# Tuning a minibinder against a DNA ligase BRCT domain

The target is the BRCT domain of DNA ligase from Desulfotalea psychrophila. Its site is a helix and the loops beside it, where lysines lie among small and nonpolar side chains.

The target sequence: GEKSPISGKTIVFTGAMLAASRGDMEKQAKALGATVGKSITGKTDMLVTGQRVGATKMAKAETLGIAILSEEAYRQLVSLD

The starting binder: SLSAEEQLEIPTEIVATGIQILVYQEDQRRERKKAAARARGEKPKEEEDEDENASPIMRFLARLYLFLRSHLDAVRAAAAQ

The binder has 81 residues and meets the site with two helices and the acidic loop between them. Every structure and binding outcome here is computed, and none is measured. Each mutant is made from, and compared with, the best design so far, called the parent sequence.

## Y65K

Binder Y65, in the second helix, rests against target A59 and E62 and hydrogen bonds to E62. Does Y65K make the binder less effective in the prediction?

Yes, far less effective, and no reliable bound arrangement emerges. A positive charge near target E62 seems a poor substitute for the ring's packing.

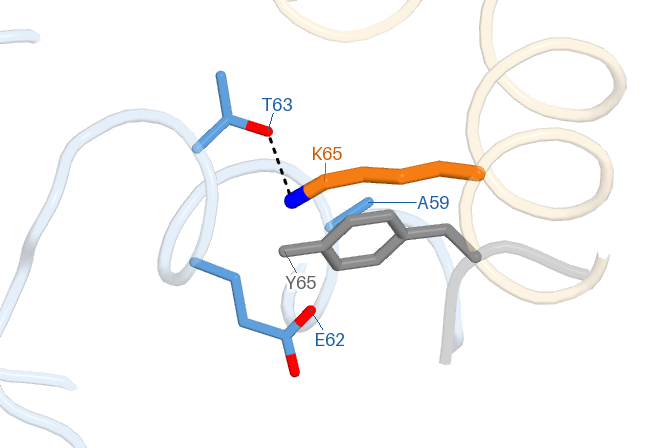
Y65K near target A59, E62 and T63, with the old side chain gray, the new one orange and target residues blue. In every panel, a dashed line is a polar contact in that particular model; the discussion ignores those that don't recur across predictions.

## A62S

Binder A62, also in the second helix, sits against target A55 and T56. If you try A62S, what outcome do you anticipate?

A decline in predicted binding. Serine touches the same two residues, so the contacts do not explain the loss, though a hydroxyl may be costly to bury here.

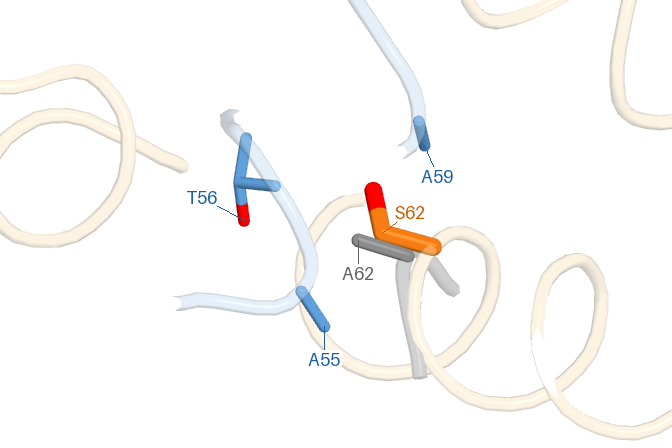
A62S beside target A55, T56 and A59.

## D51E

In the binder's loop, D51 touches target G54 and T56, hydrogen bonding to T56 and to the backbone of A55, T56 and K57. Does D51E make a better or a worse binder?

A much worse one, by prediction, with no dependable placement on the target. Aspartate appears to cap the start of the target helix, and an extra methylene probably spoils that geometry.

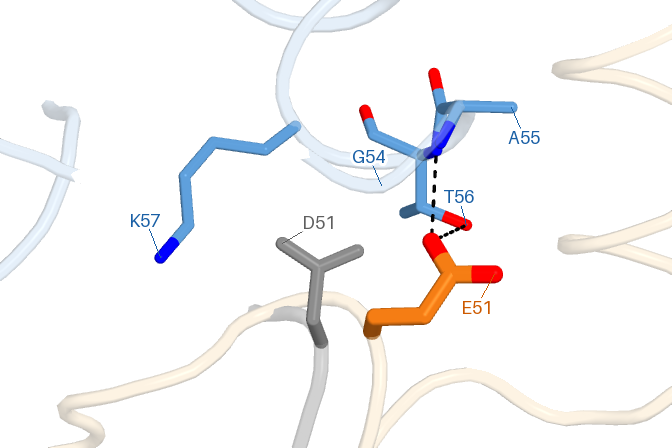
D51E with target G54, A55, T56 and K57.

## E50D

Binder loop residue E50 lies against target S39 and T56, forms salt bridges with K57 and K60, and hydrogen bonds to the I40 backbone. Does E50D weaken modelled binding?

Yes, greatly, and the binder's position becomes uncertain. The charge is unchanged, so the shorter side chain probably cannot reach all these partners.

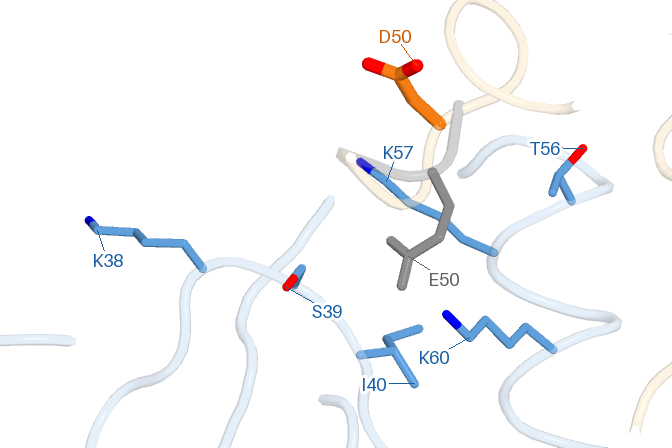
E50D among target K38, S39, I40, T56, K57 and K60.

## E52I

Binder E52, in the same loop, has no lasting contact with the target. What do you expect from E52I?

A large drop in predicted binding, with no convincing complex. Direct contacts offer no explanation, but a branched, nonpolar residue may alter the loop's shape or weaken its attraction to the target's lysines.

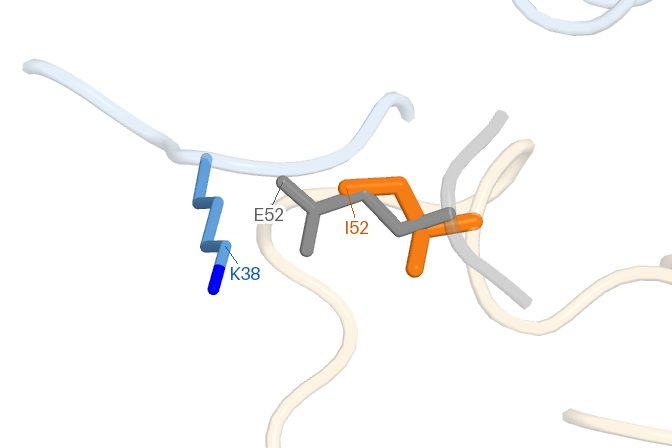
E52I overlaid on the parent's pose, near target K38.

## Y65R

Y65R replaces the binder tyrosine that covers target A59 and hydrogen bonds to E62. Would you judge this a better or a worse binder?

A worse one in the prediction, again without a trustworthy placement. Both arginine and lysine fall short, which suggests that the ring matters more than a charge complementary to target E62.

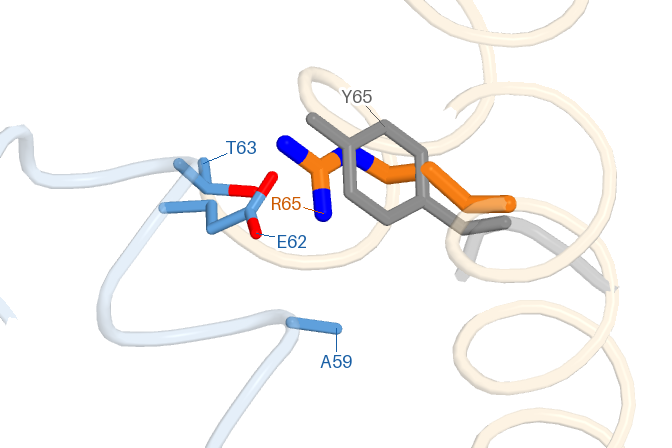
Y65R overlaid on the parent's pose, with target A59, E62 and T63.

## Y24T

Binder Y24, in the first helix, leans on target L64. Does Y24T render the binder less effective?

Yes, it is predicted to be less effective. Threonine only grazes target T63 and L64, probably because it is too short. Despite some new contacts elsewhere, binder V23 leaves target K60, and binder Y65 loses its hydrogen bond to target E62.

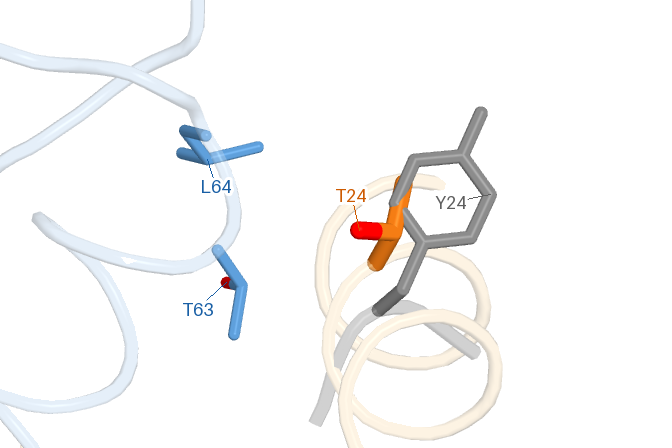
Y24T beside target T63 and L64.

## D49Y

Binder loop residue D49 forms a salt bridge with target K57. If you try D49Y, what happens to binding?

A steep decline is predicted, and no bound arrangement is reliable. The likely cause is the lost charge pair, perhaps compounded by the bulk of the ring.

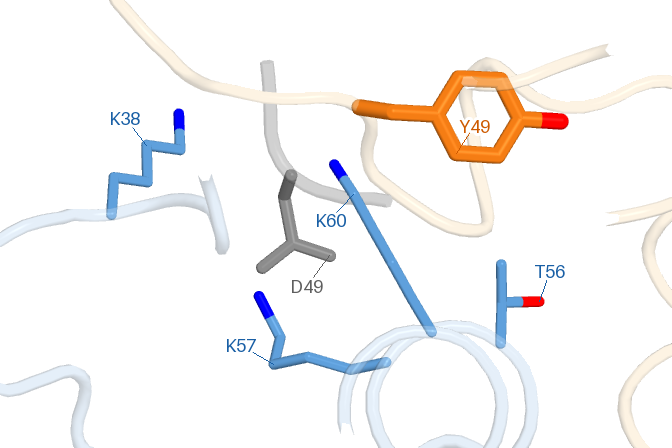
D49Y overlaid on the parent's pose, with target K38, T56, K57 and K60.

## T17R

Binder T17 sits in the first helix and makes no consistent target contact. Can you assess whether T17R gives a better or a worse binder?

A far better one, by prediction, and T17R enters the parent sequence. The arginine has no steady partner either, but binder A16 now meets target T63, and binder I19 meets K60 and T63. Meanwhile, binder Y24 and D27 release target L64 and K60, respectively. The benefit seems indirect, perhaps through a change in how the first helix sits.

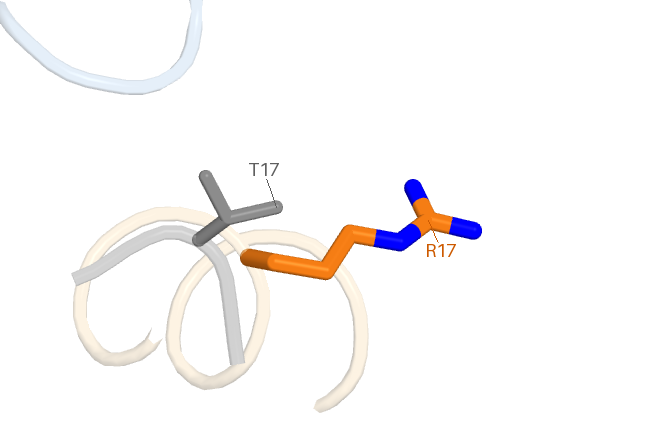
T17R, with the earlier binder overlaid on the mutant's pose and no target residue close enough to draw.

## A62S alongside R17

In the parent sequence carrying R17, binder A62 still touches target A55 and T56. Does A62S reduce predicted binding here?

Yes, sharply, and this time the binder has no credible placement. Two losses in two backgrounds suggest that this spot suits a small, nonpolar side chain.

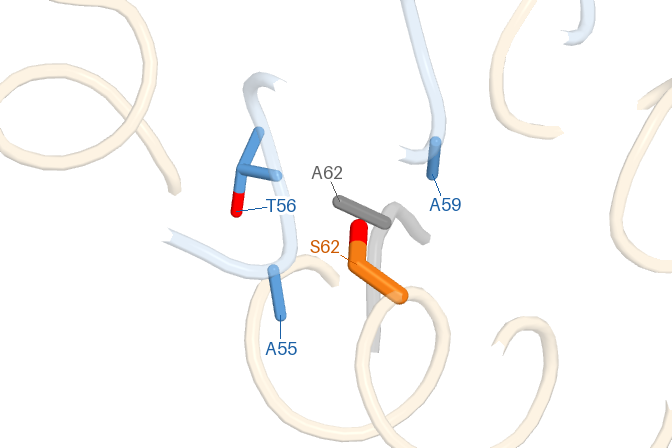
A62S in the R17 background, with target A55, T56 and A59.

## K43E

Binder K43 is a loop residue without a regular partner on the target. What outcome would you anticipate from K43E?

An improvement in predicted binding, so K43E joins T17R in the parent sequence. E43 makes no steady contact itself, but binder D51 gains a hydrogen bond to target T14 and a salt bridge with R22. Binder R30 gives up a hydrogen bond to target S39 and no longer sits close to the like-charged K60. A more negative loop plausibly suits this positive site.

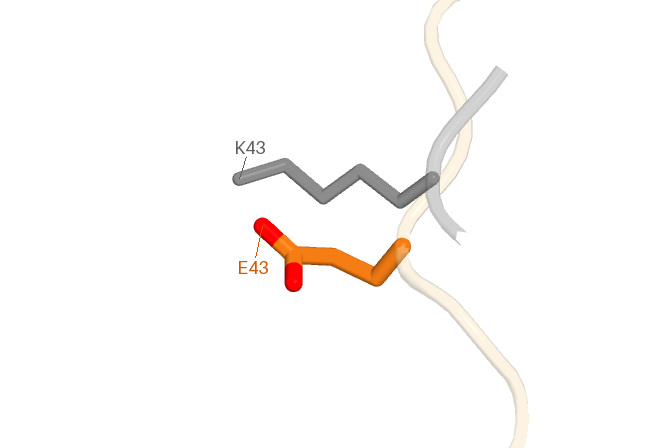
K43E, with no target residue near enough to show.

## I19N

Binder I19, in the first helix, nestles against target K60 and T63. Is the I19N mutant a better or a worse binder?

Much worse, as modelled. Asparagine hydrogen bonds to target T63 but loses the packing, and binder D49 loses its salt bridges with target R22 and K57. One polar bond apparently cannot replace the nonpolar contact.

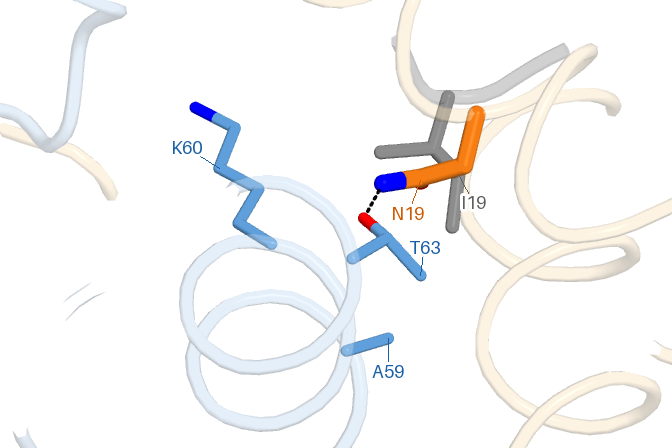
I19N with target A59, K60 and T63.

## E26Q

Binder E26, in the first helix, forms a salt bridge with target K60. Does E26Q make the binder less effective?

No, it is predicted to be about equally effective, and the parent sequence keeps E26. Glutamine hydrogen bonds to target K60 while some loop contacts rearrange, so a neutral polar partner may be enough here.

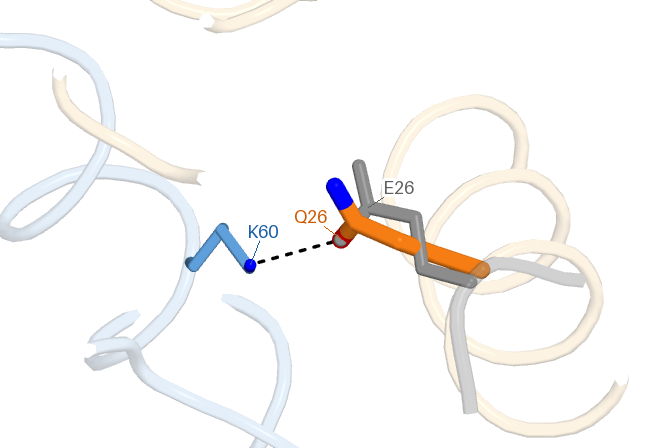
E26Q beside target K60.

## M58I

Binder M58, in the second helix, lies against target K60. If you try M58I, what do you expect?

Essentially no change in predicted binding, and the mutation is not carried forward. Isoleucine only brushes target T56 and K60, and binder V23 loses contact with target T41 and L64. The methionine's packing seems to contribute little.

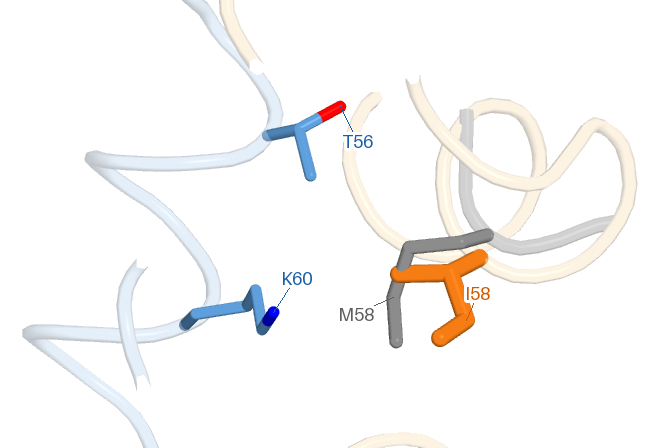
M58I near target T56 and K60.

## R30G

Binder R30, in the first helix, makes only glancing contact with target S39 and T41. Does R30G yield a better or a worse binder?

A far worse one in the prediction. Glycine has no steady contact, and the helix slips back toward its starting contacts: binder Y24 and D27 regain target L64 and K60, while binder A16 loses target T63 and binder I19 loses target K60. Glycine's flexibility may unsettle the helix.

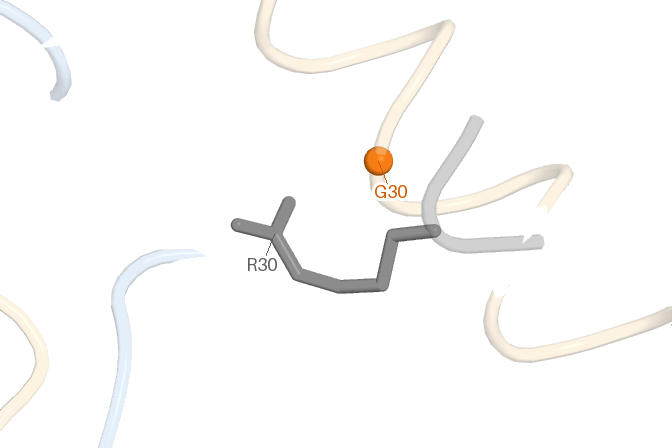
R30G, with the earlier binder overlaid on the mutant's pose and no target residue within drawing range.

## R63I

Binder R63, in the second helix, just reaches target A55. Does R63I weaken modelled binding?

Yes, it does. Isoleucine touches target A55 just as lightly, so local contacts do not explain the decline. The cost may lie elsewhere, as binder V23 loses target T41 and L64, and binder D27 loses a hydrogen bond to the target's G42 backbone.

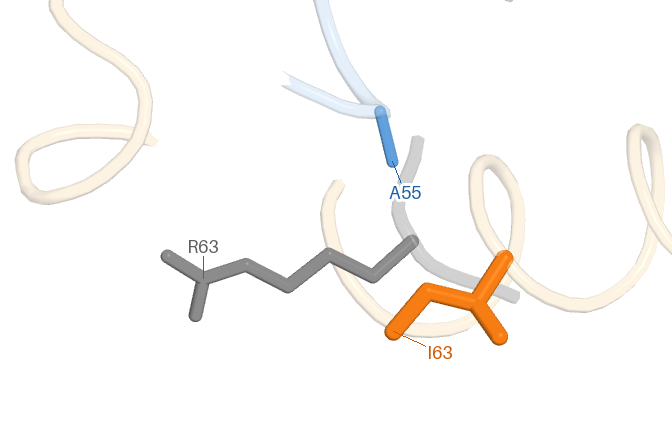
R63I beside target A55.

## D51T

Binder loop residue D51 now hydrogen bonds to target T14 and forms salt bridges with R22 and K57. What would you anticipate from D51T?

A decline in predicted binding. Threonine holds no lasting contact, and neighboring binder D49 and E50 lose bonds to target R22 and K38, respectively. Together with D51E, this suggests that both charge and length matter here.

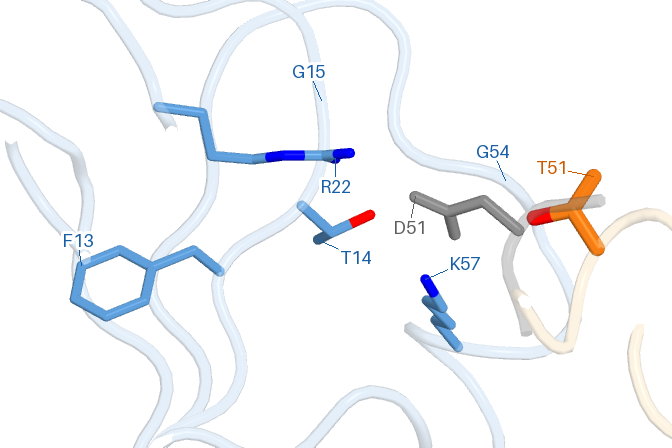
D51T among target F13, T14, G15, R22, G54 and K57.

## E26W

E26W replaces the binder glutamate that pairs with target K60. Would you call the result a better or a worse binder?

A much worse one, by prediction. Tryptophan settles against target T56 and the binder shifts, breaking the contacts of its A16 and Q20 with target T63 and of its I19 with target K60. Since glutamine is tolerated, bulk or the loss of a polar partner for that lysine is a likelier cause than lost charge.

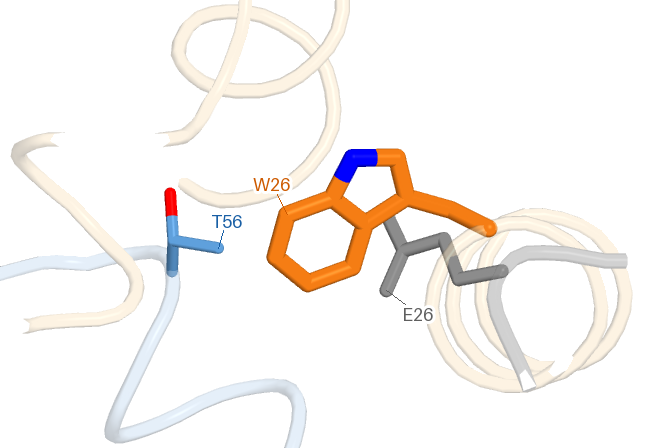
E26W near target T56, with the earlier binder overlaid on the mutant's pose.

## T17R and K43E together

The best design carries T17R and K43E. It is predicted to bind far better than the starting binder, and its interface is modelled with confidence.

Its sequence: SLSAEEQLEIPTEIVARGIQILVYQEDQRRERKKAAARARGEEPKEEEDEDENASPIMRFLARLYLFLRSHLDAVRAAAAQ

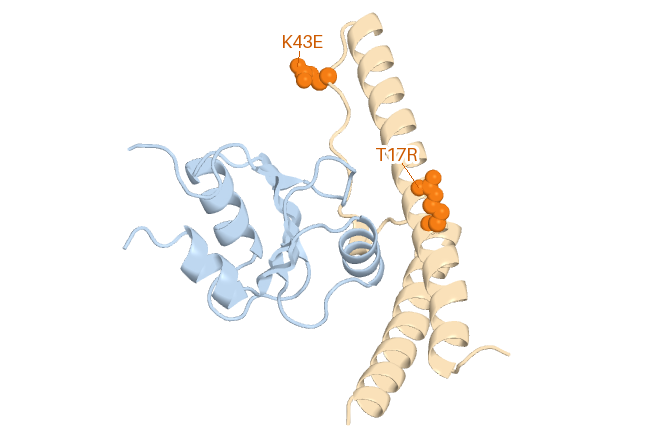
The final complex, with the target pale blue, the binder pale orange and the T17R and K43E side chains as orange spheres.

## What this target wants from a binder

The predictions favor an acidic binder loop facing target R22, K57 and K60. Binder D49, E50 and D51 carry these contacts, and length appears to count as well as charge, with glutamate preferred at 50 and aspartate at 51.

Along the target helix, they favor a nonpolar side chain at binder position 19, a small alanine at 62 and a tyrosine at 65. Binder position 26 accepts glutamate or glutamine as a partner for target K60, and position 58 tolerates isoleucine.

Binder residues with little or no direct contact matter too: the predictions favor R17 and E43, and keeping R30, E52 and R63. They argue against replacing the loop's acids with uncharged residues, adding polar groups at 19 or 62, and placing a positive charge at 65, a bulky ring at 26 or glycine at 30.